Fitting a minibinder to a DUF2019 domain

The site on this DUF2019 domain-containing protein from Bacillaceae posed a mixed chemical problem. Phenylalanine, methionine and leucine side chains lay among charged and polar groups on a largely helical surface, so a binder had to cover greasy patches while offering partners to the groups it took away from water.

The target sequence was: MDERVNKFKEIAKKRWEYLNNDDSTKGNKYYDELLSIAKDLHSENKLHELCVLLENENIGVQFESASKLLTLSIDKVVKTLETITEKKGTLPFSAKMTLRQWRAGNLKF

The 93-residue starting binder was: KERIIEALEEALSGEETEIKRLIREEAEKVIERYGDDEDVSDDEFWAKIQARIIRVARKGDEEERDEGFDILDKLADSAPDLPSAEAAGYIPD

Here is the predicted structure of the unmutated complex.
């Protein structure tokens, strides 16, 4: 497993810890870090290595990894996000909006 | 911005609950401050409204939280062509 996959996991956990405590400044900072890692992996044709995170116990890790994997058009990615949207809350709402934007062709990275 | 305000009023229609009152209070602050501000785009205005609703809903009890997110869902469904700041990765205050 590329060391950056574990880094992505840890940062995703932190992002949602901060977002759940109304710290959007840190949440946005960690979003930028997650995007940077995903872009680096994608440029090396390693983005798919984030797929191991789709079944992580942490729902924030599931969401962040799935959000970045959407560009690879993997059926499991969409299913992961759909399952998350079955709940109520900030993260489920974010997943709903992410899917909506991706299906409309507006989500790029 | 007019379309977002109209959608909000529709989502808040019916019998007023405590969560609807709180959402209206917070949304009115955004409308007053940014509704006529030419430097704030419709996308930014939408994001600010969503952020306020989320903060209100998160602080309620289980019933208030569920109602608040139902209202948020209705609002988002009424404006499907507008992006969400959370989907774009940024959450304004």
């Amino acid at each position: 497993m590329d060391e950056r996959v574990n880094k992505f996991k840890e940062i995703a956990k932190k992002r949602w810890e901060y977002l759940n405590n109304d710290d959007s400044t840190k949440g946005n900072k960690y979003y930028d870090e997650l995007l940077s890692i995903a872009k680096d992996l994608h440029s090396e044709n390693k983005l798919h290595e984030l797929c191991v995170l789709l079944e992580n116990e942490n729902i924030g890790v599931q969401f962040e990894s799935a959000s970045k994997l959407l560009t690879l058009s993997i059926d499991k990615v969409v299913k992961t996000l759909e399952t998350i949207t079955e709940k109520k809350g900030t993260l489920p709402f974010s997943a709903k909006m992410t899917l909506r934007q991706w299906r409309a062709g507006n989500l790029k990275f | 911005k007019e379309r977002i305000i109209e959608a909000l009023e529709e989502a808040l229609s019916g019998e007023e609950t405590e969560i609807k009152r709180l959402i209206r209070e917070e949304a009115e602050k955004v409308i007053e401050r940014y509704g006529d501000d030419e430097d704030v785009s419709d996308d930014e205005f939408w994001a600010k409204i969503q952020a306020r609703i989320i903060r209100v809903a998160r602080k309620g009890d289980e019933e208030e939280r569920d109602e608040g997110f139902d209202i948020l869902d209705k609002l988002a469904d009424s404006a499907p062509d507008l992006p969400s700041a959370e989907a774009a990765g940024y959450i304004p205050d």

All structures and outcomes here were computed, and none was checked by experiment. A script chose the mutations, applying each set to the best design so far.

At the start, the binder's third and fourth helices covered target Thr90 and Phe93, and its aspartates paired with target Lys88 and Lys96. Its C-terminal loop ran past target Arg100 and Met97 to Tyr31, Asn28 and Leu19.

I91F left the binder's predicted hold on the target far tighter than at the start. In the loop, binder Ile91 had rested against target Leu19 and Ser24. Phe91 lay against target Leu19 and Thr90 and kept the backbone hydrogen bonds to Ser24 and Asn28. The larger ring probably filled this partly hydrophobic space better. This mutant became the best design so far.

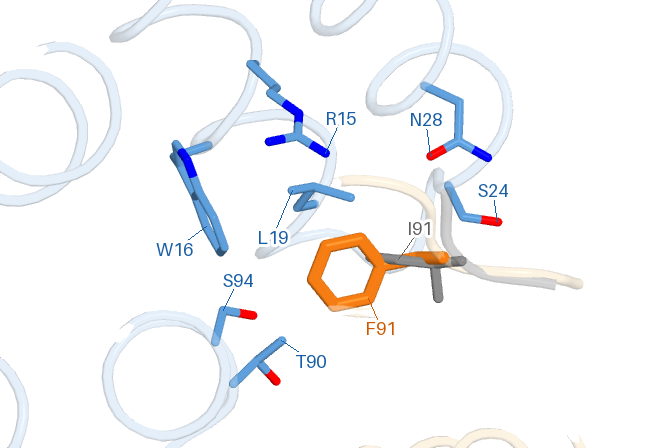
I91F is shown with the old side chain in gray, the new one in orange and target residues, including Trp16, Leu19 and Thr90, in blue. The close-ups each come from a single predicted structure, whose polar contacts are dashed; the description keeps to bonds found in a majority of the models.

With Y90H, the binder likely ranked below the best design so far, and the mutation was dropped. Binder Tyr90 had touched target Asn28, Tyr31 and Asp32. Histidine preserved a hydrogen bond to Asp32 but no longer packed against it, so the smaller ring may have covered too little surface in this background.

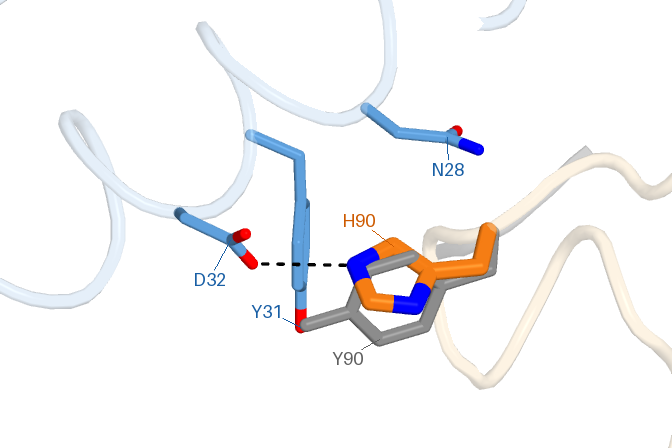
Y90H is shown with target Asn28, Tyr31 and Asp32.

The effect of A79L on predicted binding was about neutral, and it was not kept. Binder Ala79, in the loop, had only grazed target Arg100, whereas Leu79 bonded to it through the backbone. Losses elsewhere, including the contact of binder Phe69 with target Phe93, may have offset that gain.

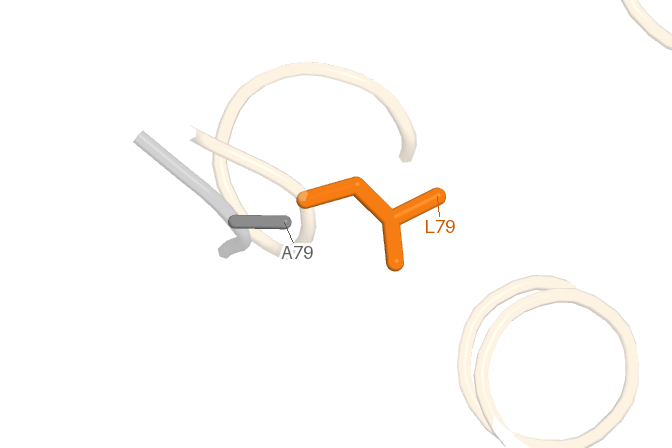
A79L is shown with no target residue near enough to draw.

E86F left the modelled hold looser than in the best design so far and was set aside. In the loop, binder Glu86 had met target Phe93 and Ser94, while phenylalanine met only Phe93. Binder Leu82 also lost its backbone hydrogen bond to target Arg100. Bringing aromatic rings together was apparently not enough here.

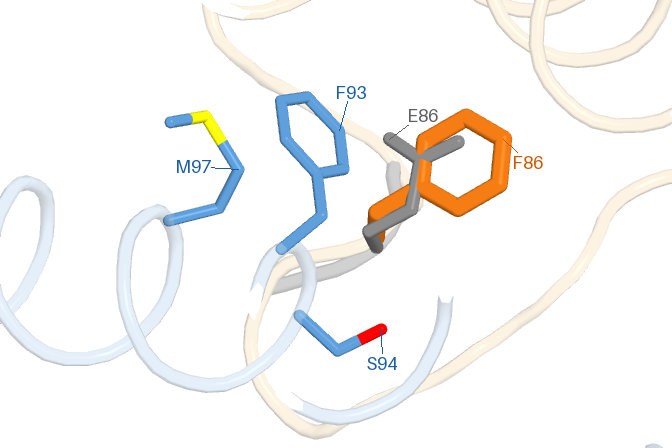
E86F is shown with target Phe93, Ser94 and Met97.

With K59R, E86F and Y90H together, the binder likely ranked above the best design so far, and all three were carried forward. Binder Phe86 touched target Phe93 and now made a backbone hydrogen bond to Ser94. Binder His90 retained the bond to target Asp32, and binder Ala88 settled against target Thr98. Position 59, in the binder's third helix, had no lasting target contact as lysine or arginine. Two mutations that had lost separately thus belonged to a winning set. The loop may have seated differently, but no single mutation could be credited.

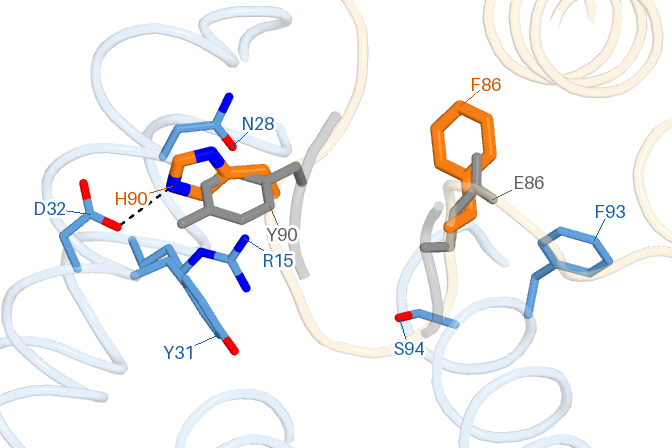
Y90H and E86F are shown with target Tyr31, Asp32, Phe93 and Ser94.

The effect of F69L on computed binding was detrimental, so phenylalanine stayed. In the fourth helix, binder Phe69 had covered target Gly89 and Thr90, and leucine exchanged Thr90 for Phe93. Binder Gln50 lost target Phe93, and binder Arg58 lost target Asn20, suggesting that the ring helped position the neighboring helix.

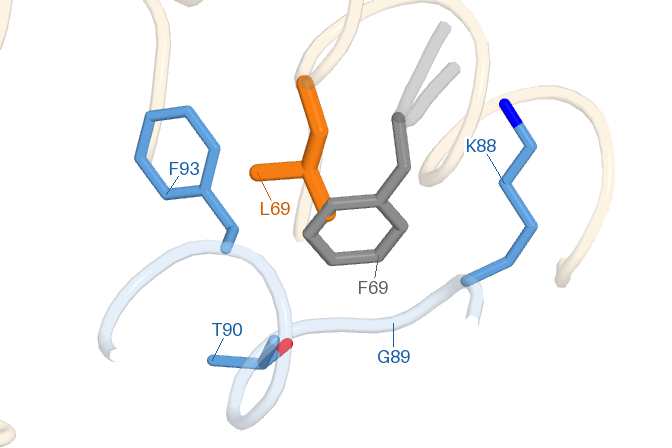
F69L is shown with target Lys88, Gly89, Thr90 and Phe93.

I19V, A88Q and H90D left the predicted hold far looser and were discarded. Binder position 19 stayed off the interface, while binder Gln88 kept its backbone bond to target Thr98 but leaned on Leu107. Binder Asp90 merely brushed target Tyr31, giving up histidine's contacts with Asn28 and Asp32. Repulsion from target Asp32 was a plausible cause, though this mutant did not isolate it.

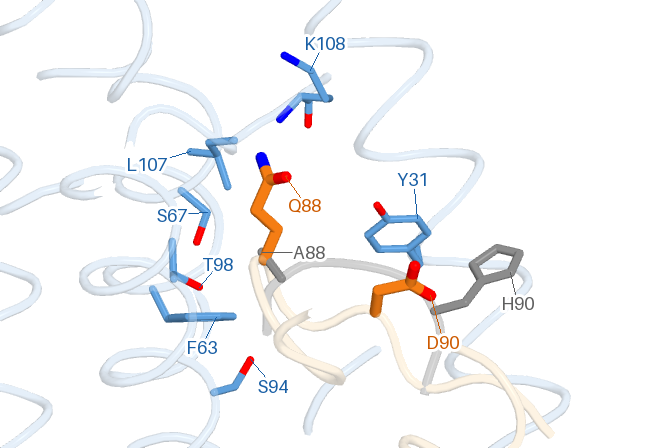
A88Q and H90D are shown with target Tyr31, Thr98 and Leu107.

With Q50V, the binder likely ranked far below the best design so far, and glutamine was retained. Either side chain reached target Phe93 from the third helix, but with valine the binder's loop lost contacts with target Ser94, Thr98 and Arg100. A short, beta-branched residue is less suited to a helix and may have shifted the binder, although the local contact did not explain so large a drop.

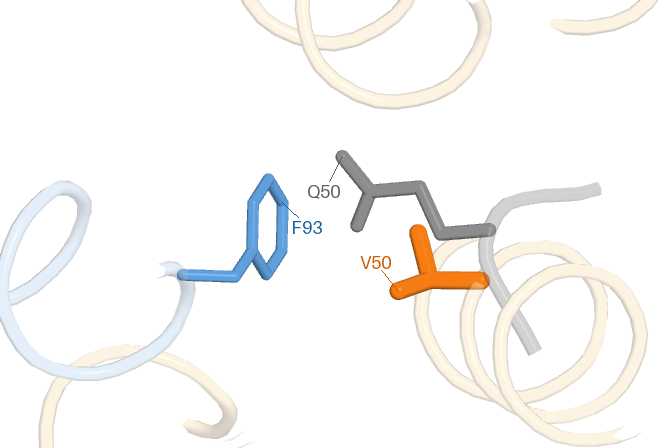
Q50V is shown with target Phe93.

The combined effect of K48Y, R65A and H90Y on predicted binding was strongly detrimental, and none was kept. Binder position 48 had no persistent contact either way. Binder Ala65 could not replace arginine's hydrogen bond to the backbone of target Lys88, which also lost its salt bridge to binder Asp73. The restored binder Tyr90 touched target Asn28 and Tyr31 without bonding to Asp32. Any of these polar losses could have contributed.

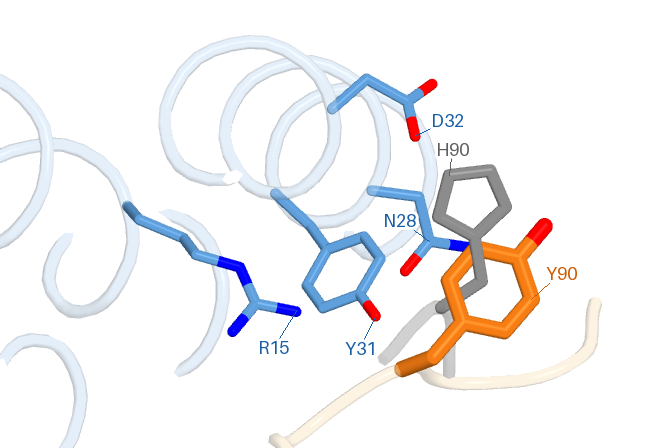
H90Y is shown with target Arg15, Asn28, Tyr31 and Asp32.

A79L, tried in the background containing Arg59, Phe86 and His90, left the binder's predicted hold tighter and was carried forward. Binder Leu79 again turned a glancing contact with target Arg100 into a backbone hydrogen bond, and this time binder Ile54 gained contact with target Thr90. Leucine may have acted through loop shape. The same bond had brought no net gain earlier, so the benefit seemed to depend on the surrounding sequence.

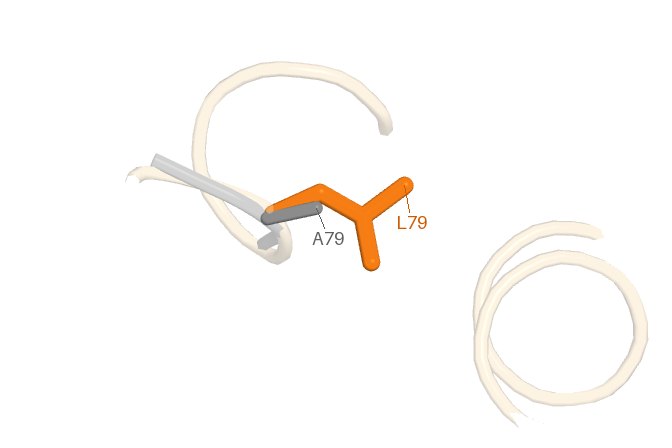
A79L is shown without target residues, none being close enough to draw.

With Q50I, D73Y and A76I, the binder likely ranked far below the best design so far, which stayed unchanged. All three new side chains touched target Phe93, and binder Ile76 added contact with target Lys96. However, binder Tyr73 gave up the aspartate's salt bridges to target Lys88 and Lys96. Extra hydrophobic bulk probably could not repay the lost charge pairing, though the other two mutations may also have hurt.

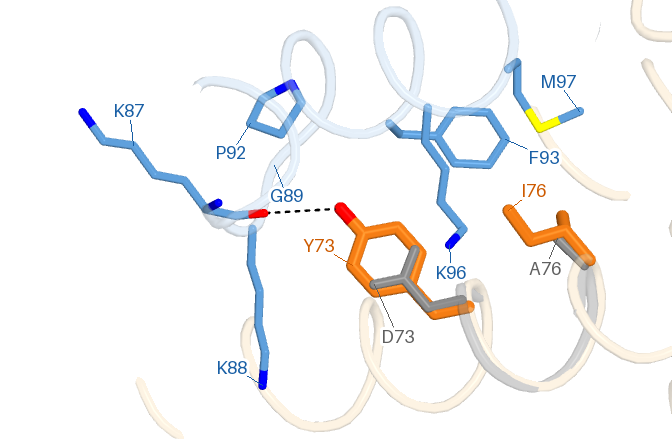
A76I and D73Y are shown with target Lys88, Phe93, Lys96 and Met97.

The effect of E18P, W46F and H90I on modelled binding was strongly unfavorable, and the set was dropped. Binder Ile90 kept only target Tyr31 and had no polar group for Asp32, while the loop lost backbone bonds to target Arg100 and Gln101. Binder positions 18 and 46 made no stable target contact, but proline in the second helix could have disturbed the fold.

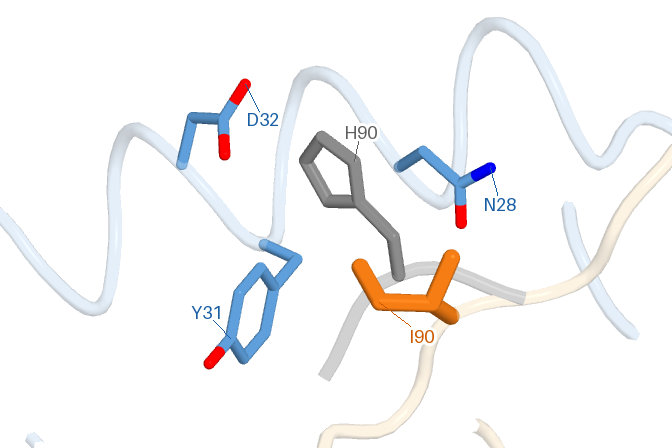
H90I is shown with target Asn28, Tyr31 and Asp32.

D70Y left the predicted hold about as it was and was not adopted. Binder Asp70, in the fourth helix, had formed a salt bridge with target Lys88, which tyrosine scarcely reached. That bridge seemed dispensable, perhaps because binder Asp73 still paired with the same lysine.

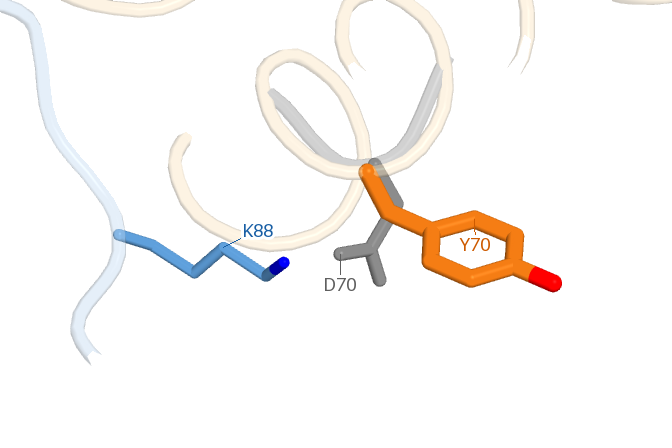
D70Y is shown with target Lys88.

With S84Y, the binder likely ranked far below the best design so far, so serine stayed. Binder Ser84 had touched target Met97 and bonded through its backbone to Gln101. Tyrosine spread over target Met97, Arg100 and Gln101, but that bond disappeared, as did those from binder Leu79 and Leu82 to target Arg100. The bulky ring probably displaced the loop.

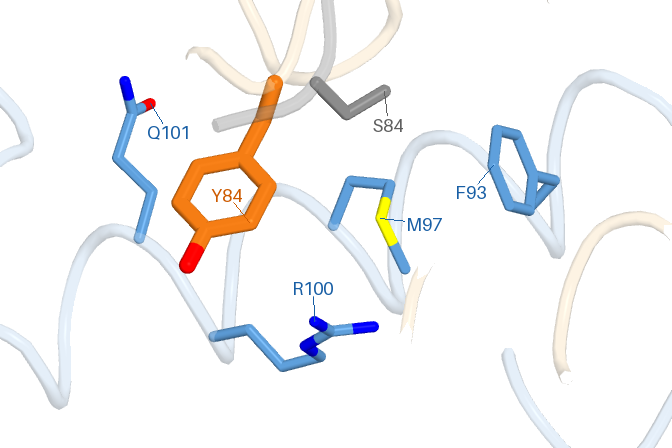
S84Y is shown with target Met97, Arg100 and Gln101.

The effect of P92D on computed binding was strongly detrimental, and it was discarded. Binder Pro92 had only skimmed target Ser24, and aspartate found no lasting partner. Binder Leu79 also lost its bond to target Arg100. The contacts explained little, but proline's rigidity may have steadied the end of the loop.

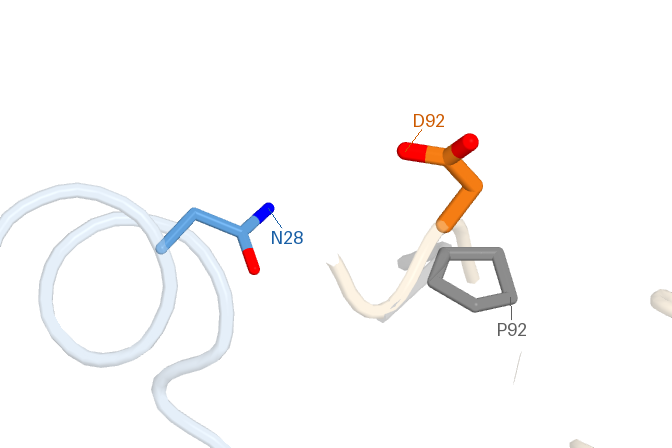
P92D is shown with target Asn28.

L82H, P83R and F86R left the predicted hold far looser, and none was retained. The backbone bond of binder residue 82 moved from target Arg100 to Gln101, while binder residue 83 remained marginal. Binder Arg86 touched target Phe93 and Ser94 but lost the backbone bond to Ser94. Added positive charge may have suited this lysine- and arginine-bearing face poorly, though the mutations' effects could not be separated.

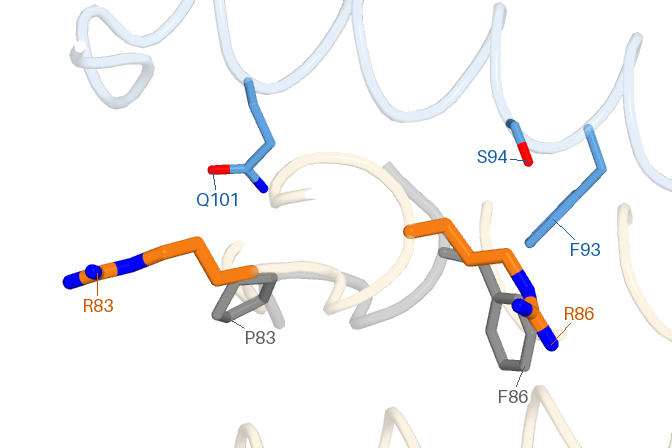
F86R and P83R are shown with target Phe93, Ser94 and Gln101.

With F86I, the binder likely ranked far below the best design so far, and phenylalanine remained. Binder Ile86 lay against target Phe93 and Ser94 without the backbone bond to Ser94, and binder Ala88 came away from target Thr98. Hydrophobicity alone seemed insufficient, and beta branching may have altered the loop's path.

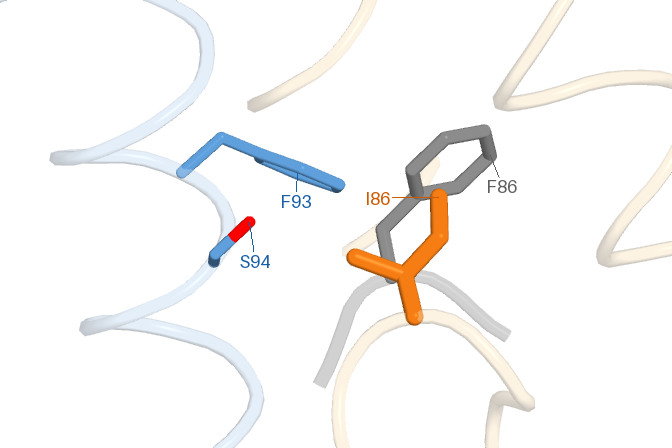
F86I is shown with target Phe93 and Ser94.

The best design overall carried K59R, A79L, E86F, Y90H and I91F. It was predicted to bind far better than the start, with a confidently modelled interface.

Its sequence was: KERIIEALEEALSGEETEIKRLIREEAEKVIERYGDDEDVSDDEFWAKIQARIIRVARRGDEEERDEGFDILDKLADSLPDLPSAFAAGHFPD

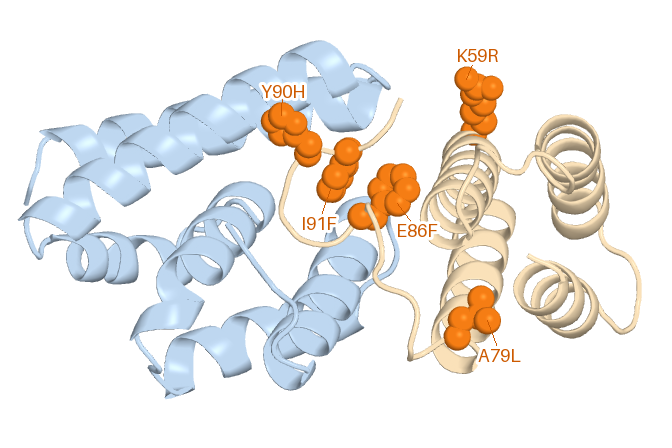
The final complex is shown with the target in pale blue, the binder in pale orange and side chains that differ from the start as orange spheres.

The predictions favored a binder whose helices covered the target's Gly89, Thr90 and Phe93 patch with Gln50, Ile54, an aromatic Phe69, Leu72 and Ala76. Acidic side chains met target Lys88 and Lys96, with binder Asp73 reaching both and Asp70 appearing replaceable. In the binder's loop, the predictions favored an aromatic ring at 91, a small serine at 84 and proline at 92. Binder Phe86 and His90 were favored only as a set with Arg59, and Leu79 only after that set was present. Changes to avoid included beta branching at binder positions 50 and 86, bulk at 84 and, on the weaker evidence of combined mutations, an acidic or aliphatic residue at 90 or loss of the charge at 73. Added side-chain contact generally did not pay when the loop lost its backbone hydrogen bonds to target Ser94, Thr98, Arg100 or Gln101.